Mutating a nanobody against an Arm DNA-binding domain

A proline just ahead of two glycines is the landmark of this site, marking a turn where the target's backbone has few side chains to cover it. The target is an Arm DNA-binding domain-containing protein from Pseudomonadota, possibly just one domain of it, and the binder is a nanobody. All the structures were computed, and every verdict on binding came from a prediction of the interface, with nothing measured.

Target sequence: MPLTNVEIKSAQPREKEYVMSDGAGLVVLIKPGGAKLWRYRYSMNGKKQKLSLGSYPEISLAQARVRAADARAKLAQGISPVRLS

Starting nanobody: QVQLQESGGGLVQAGGSLRLSCAASGSIFRILEAGWYRQAPGKQRELVAAINDSGRTFYANSVKGRFTISRDNAANTVYLQMNSLKPEDTAVYYCNVDVERYPYITDDYWGQGTQVTVSS

Predicted complex (target, then binder):
């Protein structure tokens, strides 16, 4: 089931960090101190990888989905979605 | 990128105090969450304390009332004040930060660790 804004807004921190999945590789990571961090999880060359997509609520669920879709499109082209500073 | 510099560890007698610092430098817009973790020999790394960008905190039960996590946003520095230290607090302490490097781009970093040794 895809996430809703209500679920993300009301998510409470736990002693250990945990993820809530939106599907298609997009998750939000809930940190023990309360930060809610967008991640896109994917596999490349047999290894699990993750891409940071910003933080909730500054990056909305809709915006996070757009960013995850952009990363997925790059992977489909054989391009690494990792951003460089 | 981002560099973490930990300081404040060392040897202290039981009942004493230490203050750990974790200074983040580089391309940092803000620290979204910081945490102090520790690992004693033969044990798993455990969360000690965490703080987010609004000042919300978490403490492990073993350190509540004795340790205080704090942050100085202007200096991009996170602190752990450790009071009433016990031999059981002996461990390598690690700083972990989740940072926003540029608006809406986030990454996480770990320090190299600092030894805290509490003698009886």
């Amino acid at each position: 089931m895809p996430l809703t804004n209500v679920e993300i807004k009301s998510a409470q921190p736990r002693e250990k960090e945990y993820v809530m999945s939106d599907g298609a590789g997009l998750v939000v990571l809930i940190k023990p101190g309360g930060a809610k961090l967008w991640r896109y999880r994917y596999s490349m060359n047999g290894k699990k990888q993750k891409l940071s997509l910003g933080s909730y609520p500054e990056i909305s669920l809709a915006q996070a989905r757009v960013r995850a879709a952009d990363a997925r499109a790059k992977l489909a082209q054989g391009i690494s979605p990792v951003r460089l500073s | 990128q981002v560099q973490l510099q930990e300081s404040g560890g060392g040897l202290v007698q039981a009942g004493g105090s230490l203050r750990l610092s974790c200074a983040a430098s580089g391309s940092i817009f803000r620290i979204l969450e910081a945490g102090w973790y520790r690992q004693a020999p033969g044990k798993q790394r455990e969360l000690v304390a965490a703080i987010n960008d609004s000042g919300r905190t978490f403490y492990a039960n073993s350190v509540k009332g004795r340790f205080t996590i704090s942050r100085d946003n202007a200096a991009n520095t996170v602190y752990l004040q450790m009071n009433s230290l016990k031999p059981e607090d002996t461990a390598v302490y690690y700083c972990n930060v989740d940072v926003e490097r540029y608006p809406y781009i986030t990454d996480d970093y770990w320090g190299q660790g600092t030894q805290v040794t509490v003698s009886s």

Numbering runs sequentially along each chain, with no antibody scheme. Mutations always refer to the nanobody, and the starting sequence served as the first running best.

The first design combined E33D in CDR1 with D98H in CDR3. Modelled with the target, it was seemingly a far weaker binder. E33 had hydrogen bonded to the target's backbone at G33, G34 and A35, while D98 had formed salt bridges with the target's K31 and R39. Shortening one acid and removing the other may have disturbed both patches, but no reliable pose emerged to show how.

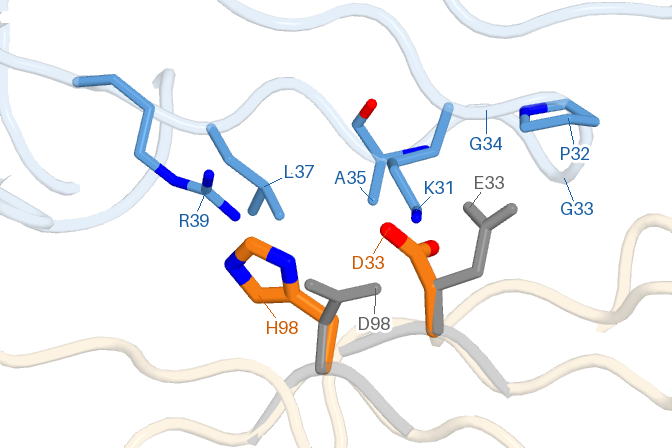
E33D and D98H laid onto the earlier pose near target K31, G33 and R39, with old side chains gray, new ones orange and target residues blue. Here and below, any dashes link polar atoms that lie close in one sampled model; the discussion ignores those that don't recur across predictions.

Next came F58N in CDR2 with Y104H in CDR3, and predicted binding was enhanced. F58 had rested against the target's E15 and P32, whereas the smaller, polar N58 hydrogen bonded to the backbone of R14 and P32. H104 kept the tyrosine's packing on target I59 but gave up E58 and a backbone hydrogen bond to R67. The nanobody's R56 also gained a hydrogen bond to target Q12. Neither mutation could be credited alone, and both were carried forward.

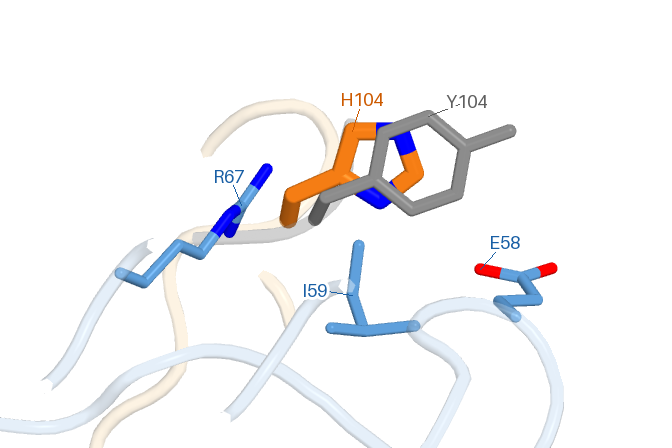
Y104H beside target E58, I59 and R67.

E33D on its own showed reduced binding in the prediction. Aspartate made the same backbone hydrogen bonds as glutamate and still packed on the target's K31, G33 and A35, and CDR3 even gained hydrogen bonds. The contacts did not explain the drop, and E33 stayed.

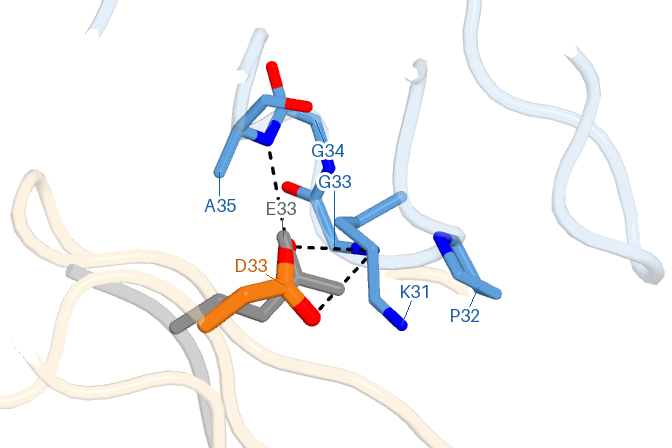
E33D against the target stretch from K31 to A35.

With N52F in CDR2, the predicted hold on the target was far looser than the running best's. N52 had sat against target G33 and hydrogen bonded to its backbone. Phenylalanine cannot make that bond and probably did not fit so close to the turn, though the variant yielded no dependable pose.

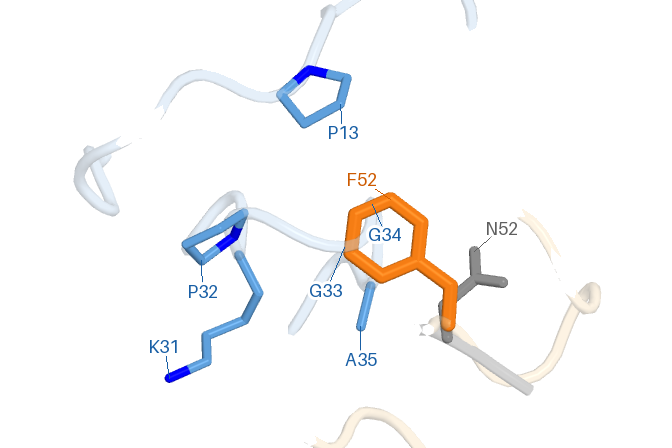
N52F laid onto the earlier pose near target P32, G33 and G34.

With N58Y and T106S, modelled binding came out much weaker. Y58 lost the asparagine's hydrogen bonds and only grazed the target's E15 and P32. In CDR3, T106 had packed on target G54 and hydrogen bonded through its backbone to S52, and serine kept neither contact. Either loss could have mattered, and the pair was dropped.

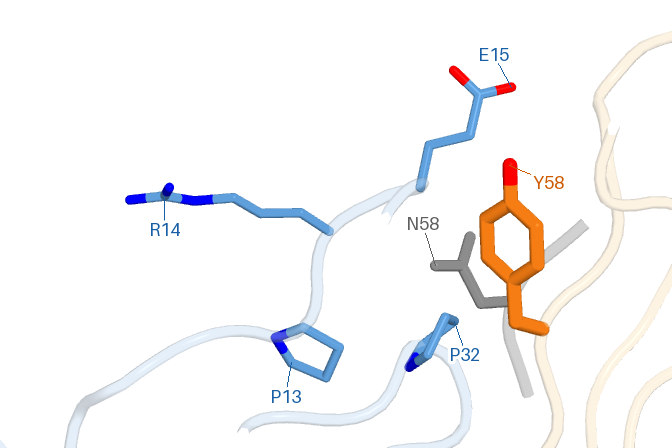
N58Y near target R14, E15 and P32.

The L32N and H104Y variant was seemingly a weaker binder in the model. In CDR1, N32 packed on target L37, which leucine had only brushed. The restored tyrosine left target I59 for L53 and R67, hydrogen bonding to the latter. Meanwhile the nanobody's N58 lost its bond to the target's R14 backbone, and D98 and T106 lost packing, so the local gains may have come at the expense of the wider fit.

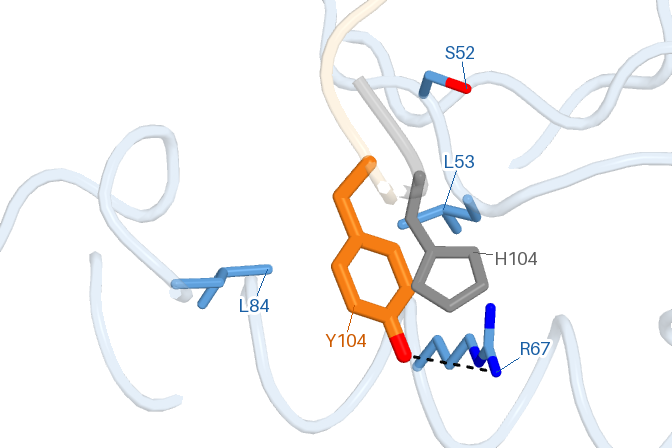
H104Y near target S52, L53 and R67, with the old binder laid onto the new pose.

The following design carried only T106D, and computed binding was enhanced. Aspartate gave up the packing on target G54 but kept the backbone hydrogen bond to S52, added a further bond to S52 and formed a salt bridge with R39. The nanobody's H104 also gained a backbone-to-backbone bond with target G54. A carboxylate plausibly suited this strand surface because it could serve an arginine and a serine together. This became the running best.

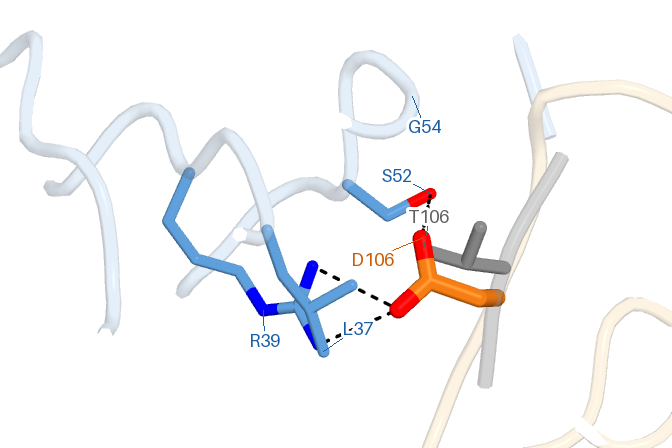
T106D among target L37, R39, S52 and G54.

Pairing E33D with R56S in CDR2 gave reduced predicted binding. D33 again kept the glutamate's contacts, but serine lost the arginine's hydrogen bond to target Q12 and its packing on P13. The pose shifted, and the nanobody's H104 came away from target G54 and I59. Since E33D had already cost something alone, the blame could not be placed on R56S.

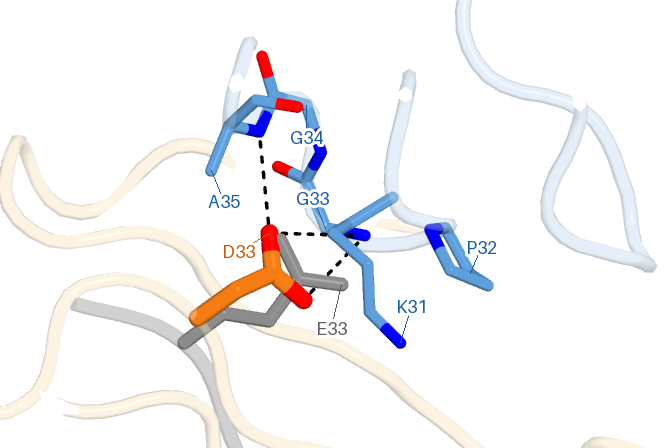
E33D, from the design also carrying R56S, beside target K31, G33 and A35.

For D106E with D107F, the modelled hold was neither firmer nor looser. E106 preserved the bonds to target R39 and S52 and added packing on L37, suggesting room for a longer acid. F107 packed on target S85, where aspartate had only skimmed K50, while the nanobody's D108 lost its salt bridge to K50. The running best stood.

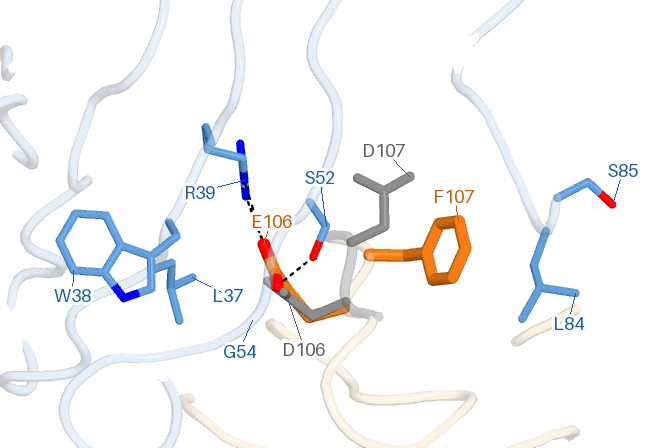
D106E and D107F with target L37, R39, S52 and S85.

With N58D and D106Y, predicted binding came out far weaker, and no trustworthy pose was found. Aspartate lacks the amide hydrogens that N58 could offer the target's R14 and P32 backbone, and tyrosine could not replace the salt bridge to R39. Both were plausible causes.

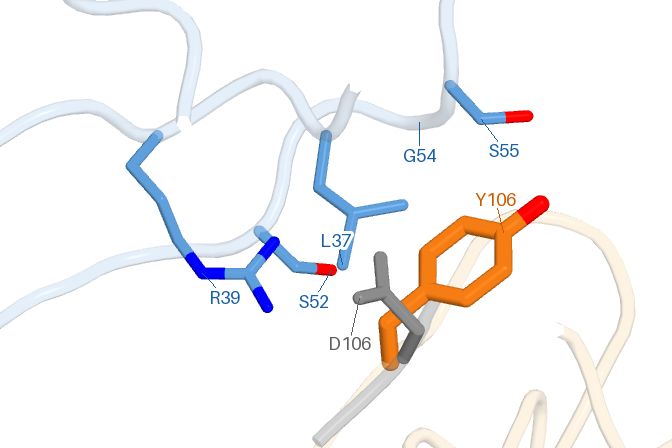
D106Y laid onto the earlier pose near target R39, S52 and G54.

The variant with R30P in CDR1 and A50S in CDR2 was, as modelled, seemingly a much weaker binder. Proline removed the salt bridge to target E58 and may also have constrained the loop. S50 still packed on target P32 and added a hydrogen bond to the G33 backbone. However, the pose moved, and the nanobody's H104 and D106 lost their backbone bonds to target G54 and S52.

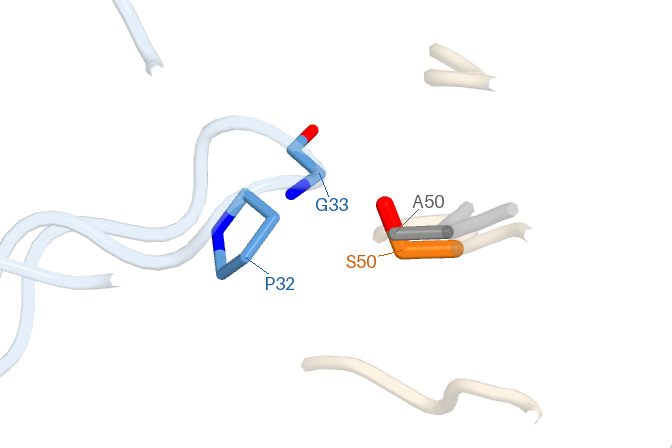
A50S beside target P32 and G33.

Then came Y59H in CDR2 with D98S, and predicted binding was preserved. The nanobody's Y59 had hardly reached the target, and histidine made no lasting contact. Serine gave up the salt bridge to target K31 and most of the packing on K31 and L37, while the nanobody's H104 gained contacts with target S52 and R67. The acid at 98 appeared dispensable here, but neither mutation was kept.

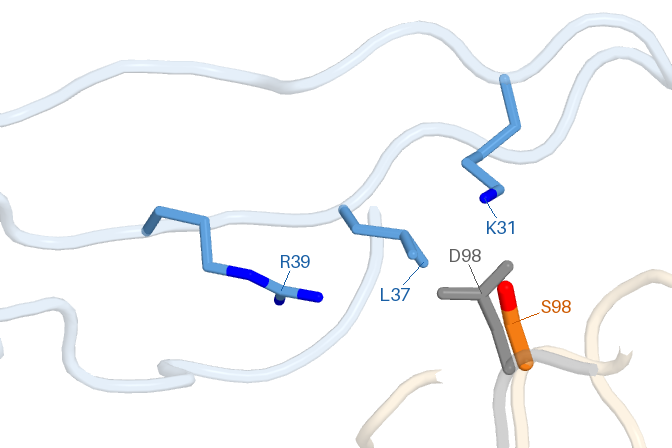
D98S near target K31, L37 and R39.

The D106K and D108E variant showed greatly reduced binding in the prediction, with no credible pose. Lysine put a positive charge where aspartate had paired with target R39, making repulsion a likely cause. D108 had paired with target K50, and glutamate kept the charge, though its own effect was not separated.

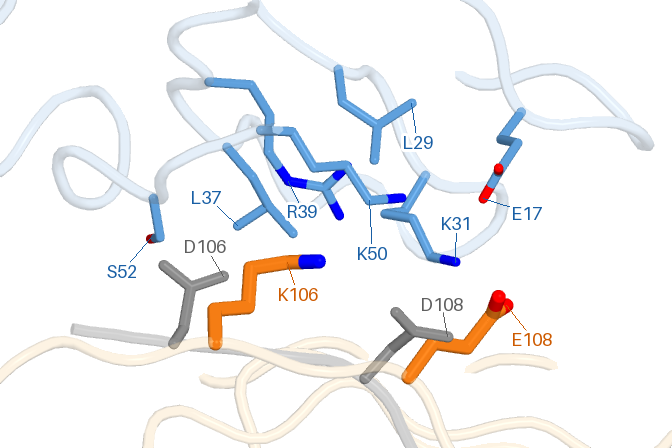
D106K and D108E near target R39, K50 and S52.

Judged against the running best, N58G with D98E had about the same predicted hold. Glycine lost the hydrogen bonds to the target's R14 and P32 backbone. The longer E98 kept its contacts with target K31 and L37 and also formed a salt bridge with R39. One mutation may have offset the other, or both may have mattered little. Neither was adopted.

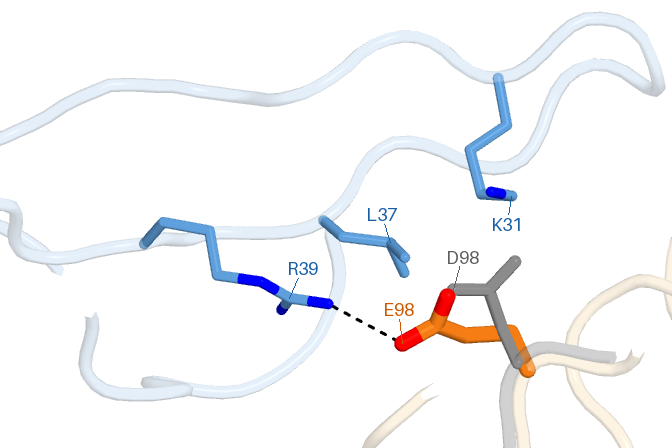
D98E with target K31, L37 and R39.

With E33K and the CDR3 mutation N96D, computed binding came out far weaker, and the model settled on no convincing pose. N96 had only brushed target K31. Lysine at 33 could not accept backbone hydrogen bonds as an acid can, and it brought a like charge toward that same K31, which made it the likelier culprit.

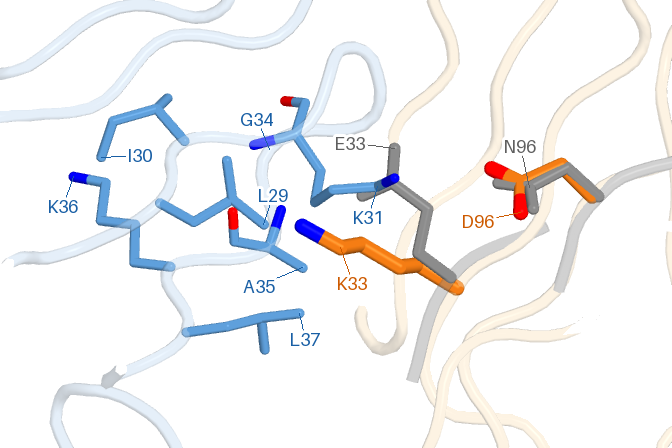
E33K and N96D laid onto the earlier pose near target K31, G34 and A35.

The A50P and D106E variant was seemingly a far weaker binder when modelled. E106 kept its bonds to target R39 and S52, and P50 packed on target P32 and G33. Nearby, though, the nanobody's L47, R56 and N58 lost contacts with target E15, Q12 and R14, respectively. D106E had been tolerated alongside D107F, so suspicion fell on proline distorting the start of CDR2.

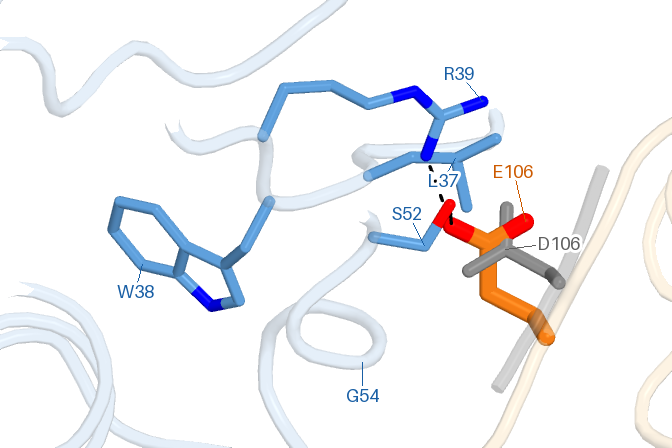
D106E among target L37, R39, S52 and G54.

Another design joined E33D to Y102K in CDR3, and predicted binding was enhanced. D33 reproduced the glutamate's contacts, and neither tyrosine nor lysine at 102 touched the target consistently. Elsewhere, the nanobody's L32 gained packing on target L37 and H104 on G54 and R67, while D108 lost target K50. The contacts at the mutated positions did not explain the gain, and Y102K was never tried alone. Both mutations entered the running best.

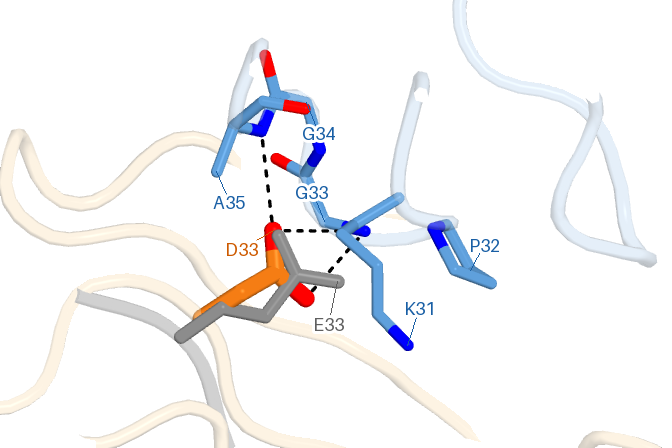
E33D, from the design also carrying Y102K, against target K31 through A35.

The CDR2 variant I51S with R56L showed essentially unchanged binding in the prediction. Position 51 only skirted target G33 before and after. Leucine lost the bond to target Q12 and most of the packing on P13, so those contacts appeared not to be essential. The running best was retained.

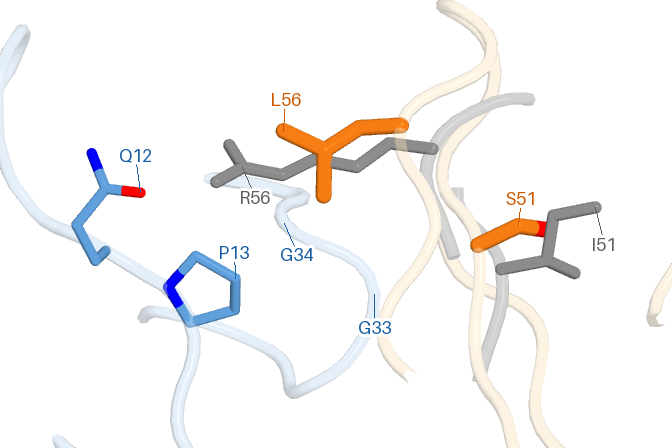
R56L and I51S near target Q12, P13 and G33.

With L32R and R56D, the predicted hold was far looser than the running best's. R32 kept the packing on target L37 and added a hydrogen bond to S55 and a salt bridge to E58. D56 lost target Q12 and P13, and the nanobody's H104 left R67. Leucine at 56 had lost much the same contacts without evident harm, so the new negative charge or an unseen cost of R32 may have been responsible.

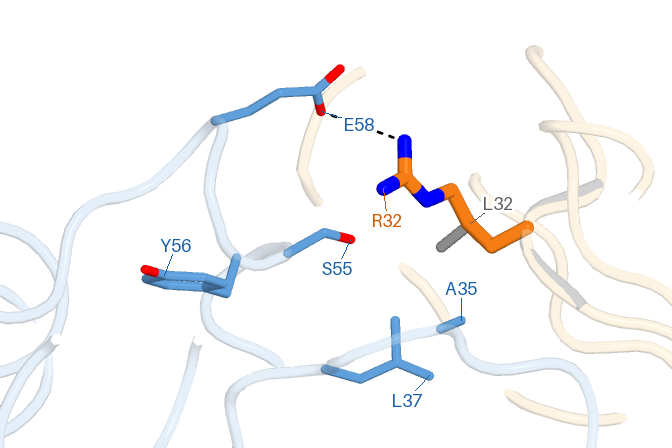
L32R with target L37, S55 and E58.

The best design overall carried E33D, F58N, Y102K, Y104H and T106D. It had a confidently modelled interface and was predicted to bind far better than the starting nanobody.

Final nanobody: QVQLQESGGGLVQAGGSLRLSCAASGSIFRILDAGWYRQAPGKQRELVAAINDSGRTNYANSVKGRFTISRDNAANTVYLQMNSLKPEDTAVYYCNVDVERKPHIDDDYWGQGTQVTVSS

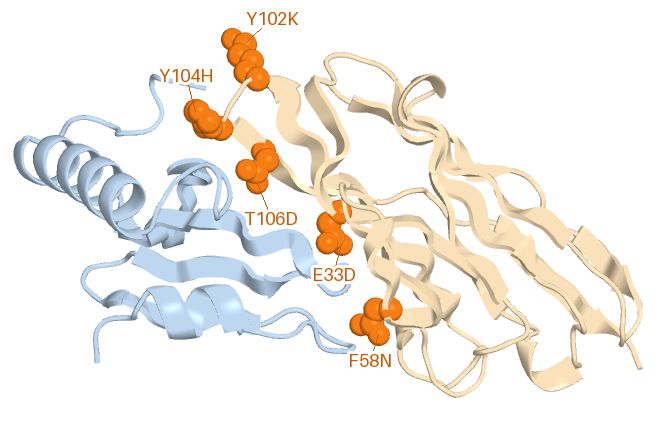
The final complex, with the target pale blue, the nanobody pale orange and side chains that differ from the start as orange spheres.

Along the target's strands, the predictions favored an acid at nanobody position 106 to meet R39 and S52, the one improvement traced to a single mutation. Histidine at 104 lay along target G54 and reached I59 and R67, though its benefit was never isolated. R30 paired with target E58, and L32 packed on L37. Position 98 faced target K31 and suited either acid, but also tolerated serine in one combination.

Around the target's P32 turn, the predictions favored an acid at nanobody position 33 to engage the backbone, with the better length depending on the other mutations present. Compact residues suited CDR2: alanine at 50 and asparagine at 52 and 58, with more latitude at 56 and 58 than their contacts suggested. The clearest thing to avoid was phenylalanine at 52. Lysine at 33 or 106, proline at 30 or 50, tyrosine at 58 or 106 and aspartate at 56 or 58 also appeared only in designs predicted to bind far more weakly, though always alongside a second mutation.